The starting design is a nanobody that sits across a helix and a neighboring strand of a gammaproteobacterial acylphosphatase. Every structure and outcome here is predicted by computation, and none is measured.

Target sequence: MSHICVKATVSGRVQRVGFRFHTAHEGLKHSLTGYARNEADGSVTVLMCGEERNVEALLAWLVQGPPTANVIQLVHEHVDWQAIDGFSIQ

Starting nanobody: EVQLVESGGGLVQAGGSLRLFCAASGFTFRIYAIAWLRQAPGKRREWVATINNNGNTNYADSVKDRFTISRDNAKNTVSLQMNSLKPEDTAIYFCARLYSTNTADVESKADYWGQGTQVTVSS

Backbone model:
């Protein structure tokens, strides 16, 4: 089983719309660890660590996000493994 | 199991066209960038074109304006339309899945490859 970390940058109307809360909730539902962090440029960075299938499921969800958001762009890349407890909002 | 299967190669005269296809299975296709690379006899593999998950495309200078990469997320396929073919385009063409959507140094970011399809351009 592959355990990976992926860092994604999500652009659009994604701050102040509950995006990080819903992302953390979805991450925990998929047994992932990581974080969702607001960036100064208006984007959200999401780190996702866990089984590859579950990371793919969260990535697929992030393409649209919650109904209150408008995701315009999702970019991502694999990053080195990071041992993180939980899925936090930052 | 991740699989990528290329098809559509063949023999064509210079100035002609071919369309290659890459059929993908075993992964969530729509979130990944896909690239075409090629290897001519006796040469290193070289990058040809990339299409990322949001549809943006990049091309090697040698094929720009002659080749068009496209994807169909409903059919899990990527295609490469190759026009104005030259003998120098003769190679085995591979499709590859990339683990990054930012695509400098494409060959180093490919984690799964197809077996390739031969394109031969005669003069």
């Amino acid at each position: 089983m592959s355990h990976i970390c992926v860092k994604a940058t999500v652009s659009g109307r994604v701050q102040r719309v509950g995006f990080r809360f819903h992302t953390a909730h979805e991450g925990l539902k998929h047994s992932l660890t990581g974080y969702a962090r607001n960036e100064a440029d208006g984007s959200v960075t999401v780190l996702m660590c866990g089984e590859e299938r579950n990371v793919e499921a969260l990535l697929a969800w992030l393409v649209q996000g919650p109904p209150t958001a408008n995701v315009i762009q999702l970019v991502h890349e694999h990053v080195d493994w990071q041992a993180i407890d939980g899925f936090s909002i930052q | 199991e991740v699989q990528l299967v290329e098809s559509g190669g063949g023999l064509v005269q210079a100035g002609g066209s071919l369309r290659l296809f890459c059929a993908a299975s075993g992964f969530t296709f729509r979130i990944y960038a896909i690239a075409w690379l090629r290897q001519a006899p006796g040469k290193r593999r070289e990058w040809v074109a990339t299409i990322n998950n949001n549809g943006n495309t990049n091309y090697a200078d040698s094929v720009k304006d002659r080749f068009t990469i496209s994807r169909d997320n409903a059919k899990n396929t990527v295609s490469l339309q190759m026009n104005s073919l030259k003998p120098e385009d003769t190679a085995i063409y591979f499709c590859a899945r990339l683990y990054s959507t930012n695509t400098a140094d494409v060959e180093s970011k490919a984690d799964y490859w197809g077996q390739g399809t031969q394109v031969t351009v005669s003069s």

Numbering runs sequentially along each chain, not by an antibody scheme. CDR1 covers the target helix: T28 and Y32 hydrogen-bond to E56, while I31 lies against E56, L59 and A60. From CDR3, R97 forms salt bridges with target E52 and E56, and Y99 and T101 pair backbone to backbone with the strand at H78 and H76. N53 in CDR2 bonds to the backbone of target L74. Each mutant changes the baseline, meaning the best nanobody so far.

In S100T/T101S, the original serine hydrogen-bonds to target E77, and the threonine rests on V75 and H76. The pair is predicted to be neutral, so the baseline stays. The E77 bond and H76 packing go, but the strand pairing survives and binder N54 gains a bond to the target's L74 backbone, perhaps compensating.

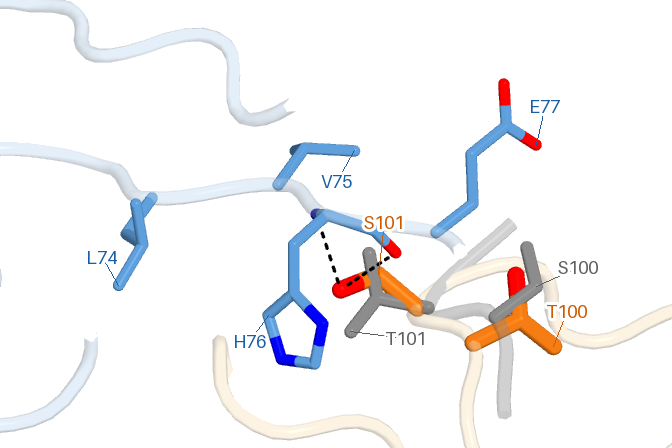
S100T/T101S beside target V75, H76 and E77, with old side chains gray, new ones orange and target residues blue. Each close-up shows one of several predicted models, with close polar atoms joined by dashes; only those that persist from model to model count as bonds in the text.

I31V/E107L shortens the side chain lying on target E56, L59 and A60 and replaces a CDR3 glutamate with no lasting contact. It ranks better and becomes the baseline. V31 keeps L59, A60 and a backbone bond to H76 while withdrawing from E56. Valine may fit the helix more comfortably, though L107 could contribute indirectly.

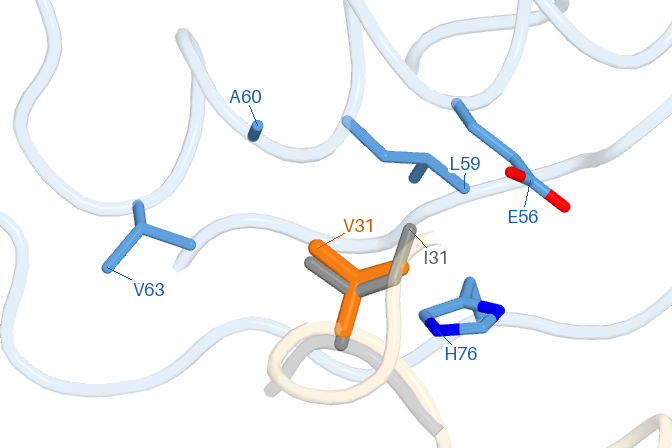
I31V against target E56, L59 and A60.

V31I/T101S alters the valine on target L59 and A60 and the threonine on V75 and H76. This comes out behind in the prediction. I31 reaches E56 but leaves A60, and binder T28 and R30 lose helix contacts, although N54 gains some on the strand. Since S101 appears in a neutral pair, isoleucine is the likelier cause.

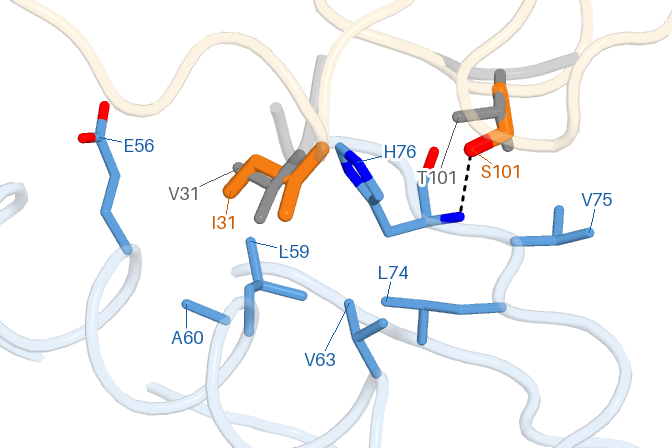
V31I/T101S near target E56, L59, V75 and H76.

R30L/Y32H replaces an arginine touching target A60 and the tyrosine bonded to E56. The mutant ranks lower. L30 moves to V63 and H32 keeps the E56 bond, but binder V31 loses A60 and Y99 loses its backbone bond to H78. That suggests a shift in how the nanobody sits.

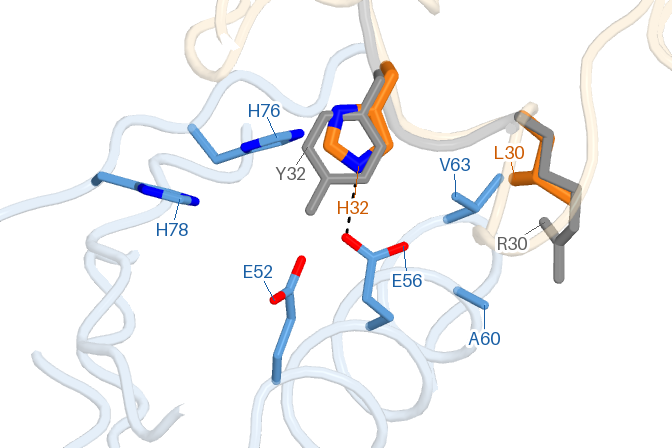
R30L/Y32H with target E56, A60 and V63.

With R97N/Y99N, asparagines replace the arginine bridging target E52 and E56 and the tyrosine on H78. The changes are predicted to be deleterious. N99 preserves the H78 contacts, whereas N97 finds no steady partner, so the lost charge pairing is the probable cost.

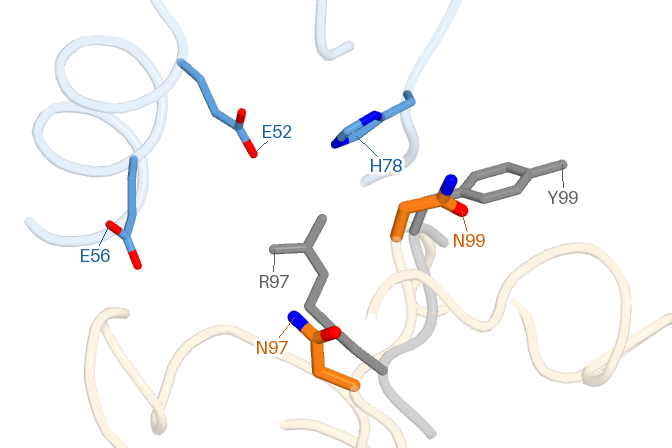
R97N/Y99N facing target E52, E56 and H78.

Y99T/A110V changes that same tyrosine on target H78, plus a CDR3 alanine without a regular contact. It comes out far ahead in the prediction and is carried forward as the baseline. T99 holds H78 as before, V110 makes no steady contact, and binder T101 slips off target V75. The contacts do not explain the gain. Both new residues are β-branched and might favor an extended loop conformation, but their effects cannot be separated.

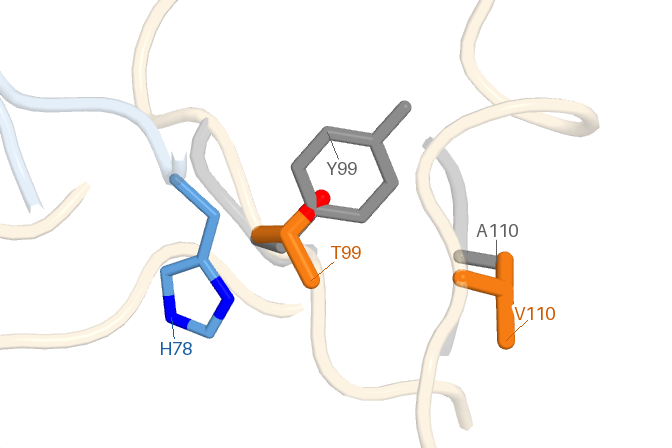
Y99T/A110V with target H78.

In R30K/T101I, the arginine only grazes target A60, while the threonine bonds to H76 through both backbone and hydroxyl. The mutant ranks far worse. K30 is just as peripheral, but I101 touches only V75. Losing the H76 bonds probably unfastens this end of the strand pairing.

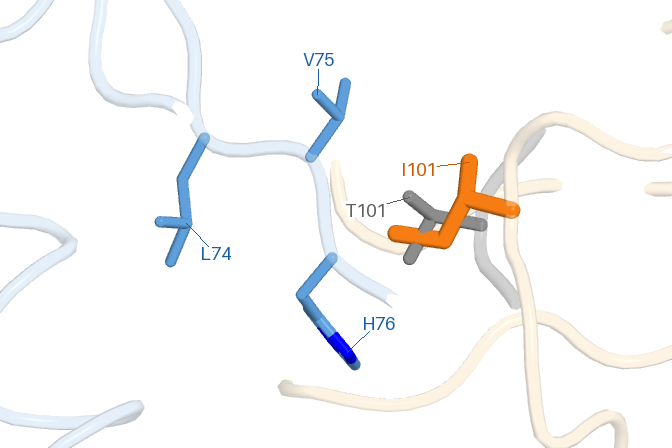
T101I beside target L74, V75 and H76.

V31W/N102K replaces the valine on target L59 and A60 and an asparagine with no persistent contact. It is predicted to be strongly deleterious, and no reliable pose emerges. Tryptophan may be too bulky to lie against the helix, though the lysine cannot be cleared.

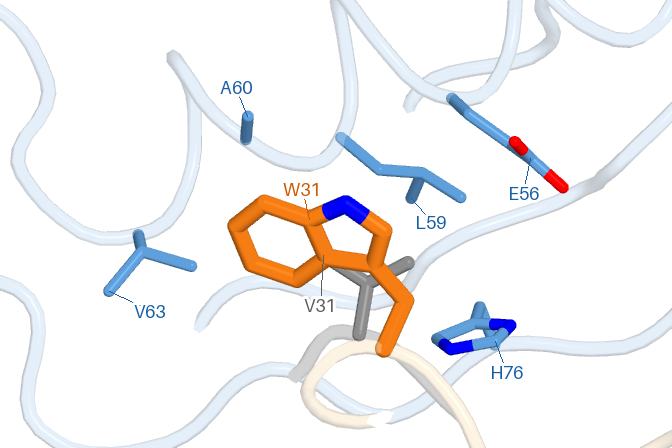
V31W near target L59, A60 and V63.

R97T/T99N exchanges the arginine paired with target E52 and E56 and the threonine on H78. This falls far behind in the prediction. N99 retains the H78 contacts, but the salt bridges vanish and binder D111 lies near target E52. The arginine probably both attracts the acidic patch and offsets the nanobody's own nearby negative charge.

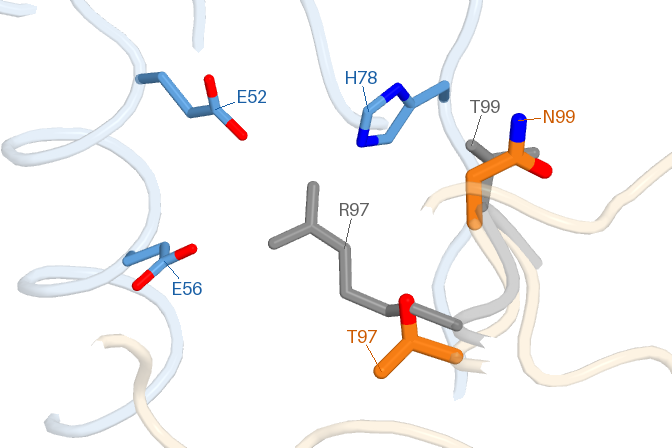
R97T/T99N opposite target E52, E56 and H78.

R30N/Y32G changes the arginine brushing target A60 and the tyrosine that leans on and bonds to E56. It ranks far lower, with no dependable placement on the target. Glycine would remove the side-chain contact and could loosen CDR1, though the asparagine may share the cost.

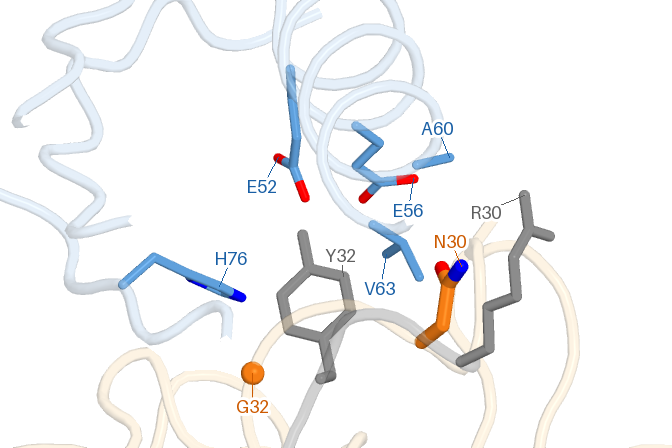
R30N/Y32G laid onto the baseline pose, near target E56 and A60.

V31I/T99Y restores the starting residues where valine meets target L59 and A60 and threonine meets H78. Together they are predicted to destabilize the complex greatly. Yet contacts grow: I31 adds E56, Y99 adds E77, and binder S100 regains its E77 bond. Contacts alone do not account for this, but the smaller pair is preferred even with L107 and V110 present.

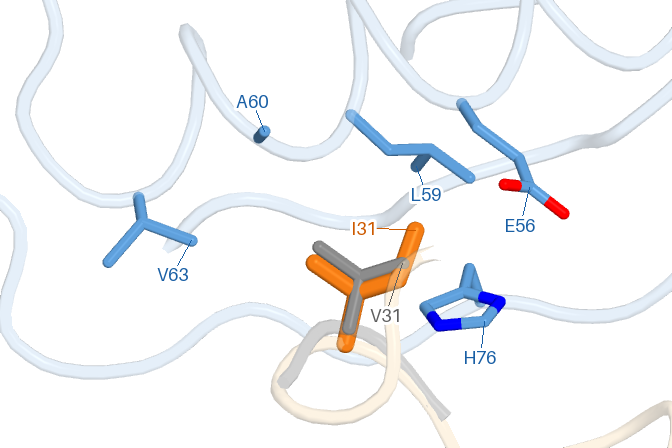
V31I against target E56, L59 and A60.

T28Y/V31N alters the threonine bonded to target E56 and the valine on L59 and A60. The mutant ranks much worse. Y28 spreads over E56, A57 and A60 but lacks the side-chain bond, while N31 bonds to the E56 backbone and leaves A60. Either the missing threonine bond or a polar amide on a nonpolar patch could be responsible.

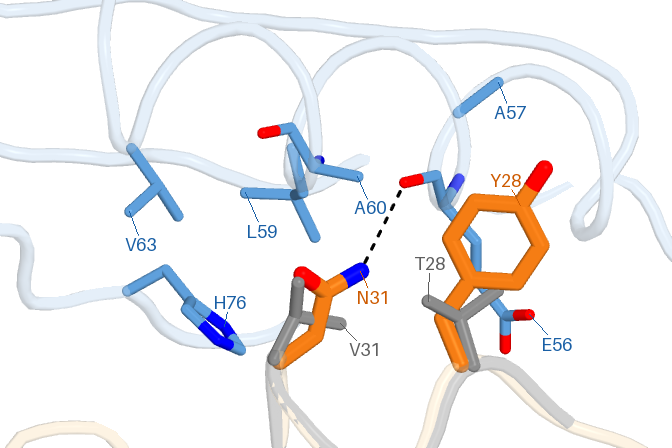
T28Y/V31N along target E56, A57, L59 and A60.

R30M/V31R replaces the arginine skimming target A60 and the valine seated on L59 and A60. It comes out far behind in the prediction, and its position is uncertain. A long, charged side chain at 31 plausibly fits poorly on this hydrophobic spot, although methionine's part is unknown.

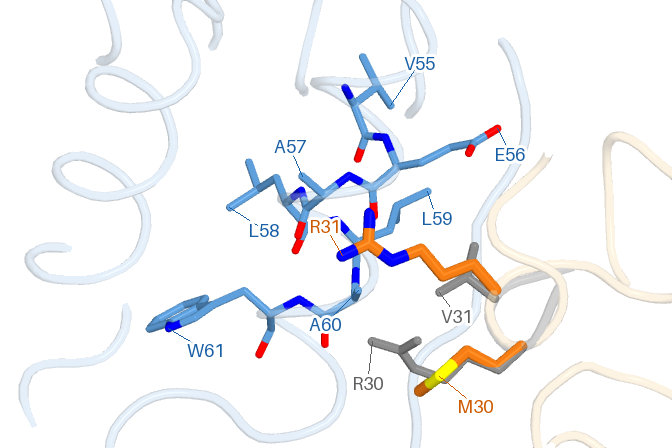
R30M/V31R laid onto the baseline pose, by target E56, L59 and A60.

In N54Y/S100K, the asparagine lightly brushes target Q73, L74 and V75, and the serine rests on E77. The mutant ranks about level, leaving the baseline unchanged. Y54 lies against Q73 and L74 and bonds to the L74 backbone, while binder K100 and K109 form salt bridges to E77. These contacts may only repay the cost of displacing water.

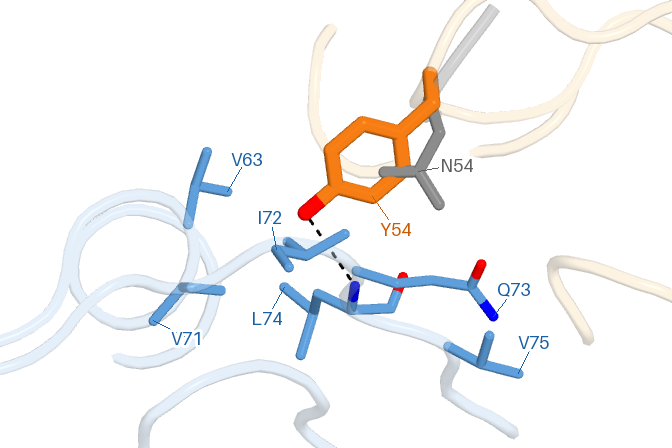
N54Y beside target Q73, L74 and V75.

Y32R/T101H changes the tyrosine bonded to target E56 and the threonine bonded to H76. The pair is predicted to be highly deleterious. H101 keeps the backbone pairing, and R32 bridges E52 and E56, but binder R97 loses E56 and D111 approaches target E52. The arginines may compete, and histidine may substitute poorly for threonine's hydroxyl.

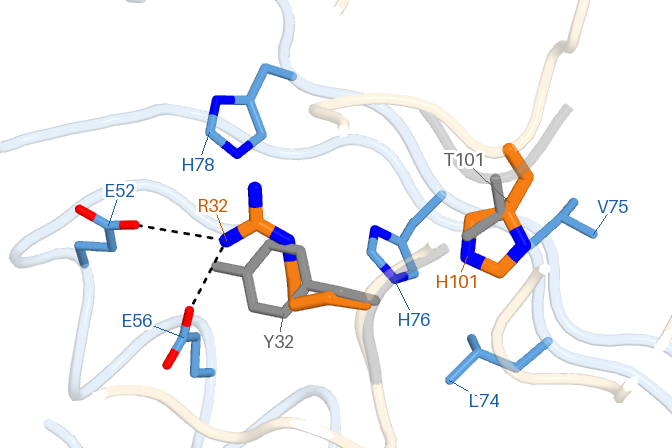
Y32R/T101H with target E52, E56, V75 and H76.

V31Y/N54E replaces the valine on target L59 and A60 and the asparagine loosely adjoining Q73 to V75. It ranks far lower and yields no trustworthy pose. As with tryptophan, crowding at 31 is plausible, though the added negative charge may matter too.

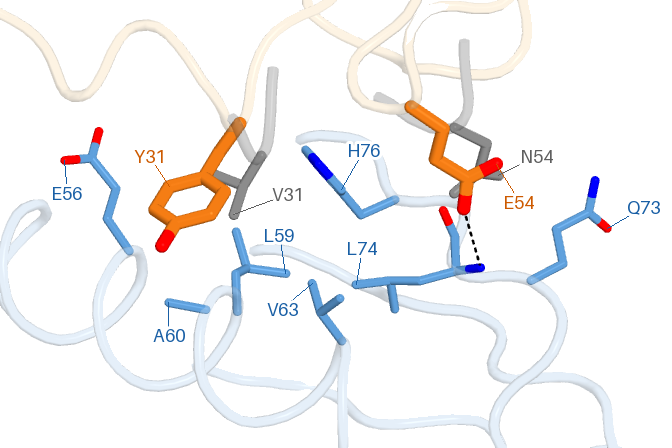
V31Y/N54E near target L59, A60, Q73 and L74.

R30S/V31I changes the arginine at the edge of target A60 and the valine on L59 and A60. It ranks worse. S30 has no steady contact, and I31 again extends to E56. This fits a preference for valine, although that exchange is never tested alone.

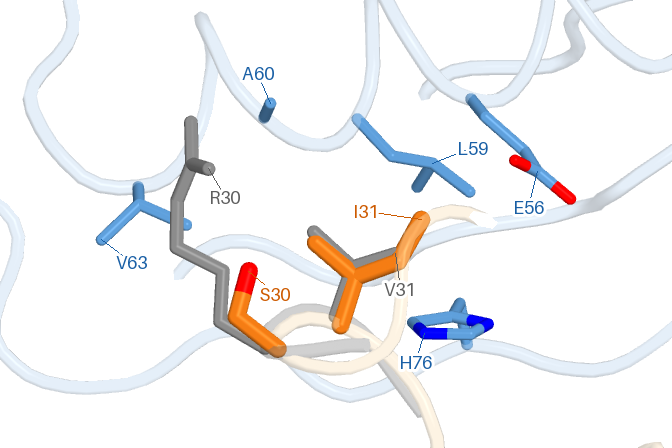
R30S/V31I beside target E56, L59 and A60.

The best design overall is I31V/Y99T/E107L/A110V, which ranks far above the start and has a confidently predicted interface.

Its sequence: EVQLVESGGGLVQAGGSLRLFCAASGFTFRVYAIAWLRQAPGKRREWVATINNNGNTNYADSVKDRFTISRDNAKNTVSLQMNSLKPEDTAIYFCARLTSTNTADVLSKVDYWGQGTQVTVSS

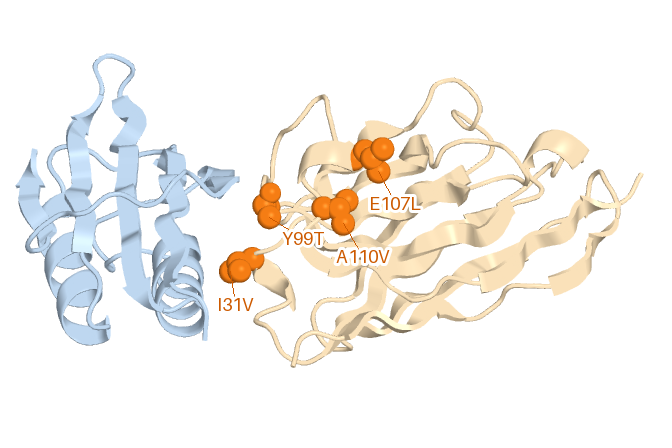
The whole final complex, with the target pale blue, the nanobody pale orange and side chains that differ from the start as orange spheres.

The predictions favor a binder that holds both the target's helix and its strand. On the helix, that means arginine at binder position 97 for target E52 and E56, hydrogen-bonding T28 and Y32 around E56, and a compact, nonpolar valine at 31 against L59 and A60. On the strand, they favor threonines at 99 and 101, pairing with the backbone of target H78 and H76, with N53 bonded to L74. Binder L107 and V110 accompany the gains, but their own contributions are unresolved.

The predictions disfavor mutants that put a larger or polar residue at 31, remove R97, replace Y32 or break the H76 pairing. Extra contacts from positions 54 and 100 bring no clear predicted benefit, so fit at the central positions appears to matter more than added contact.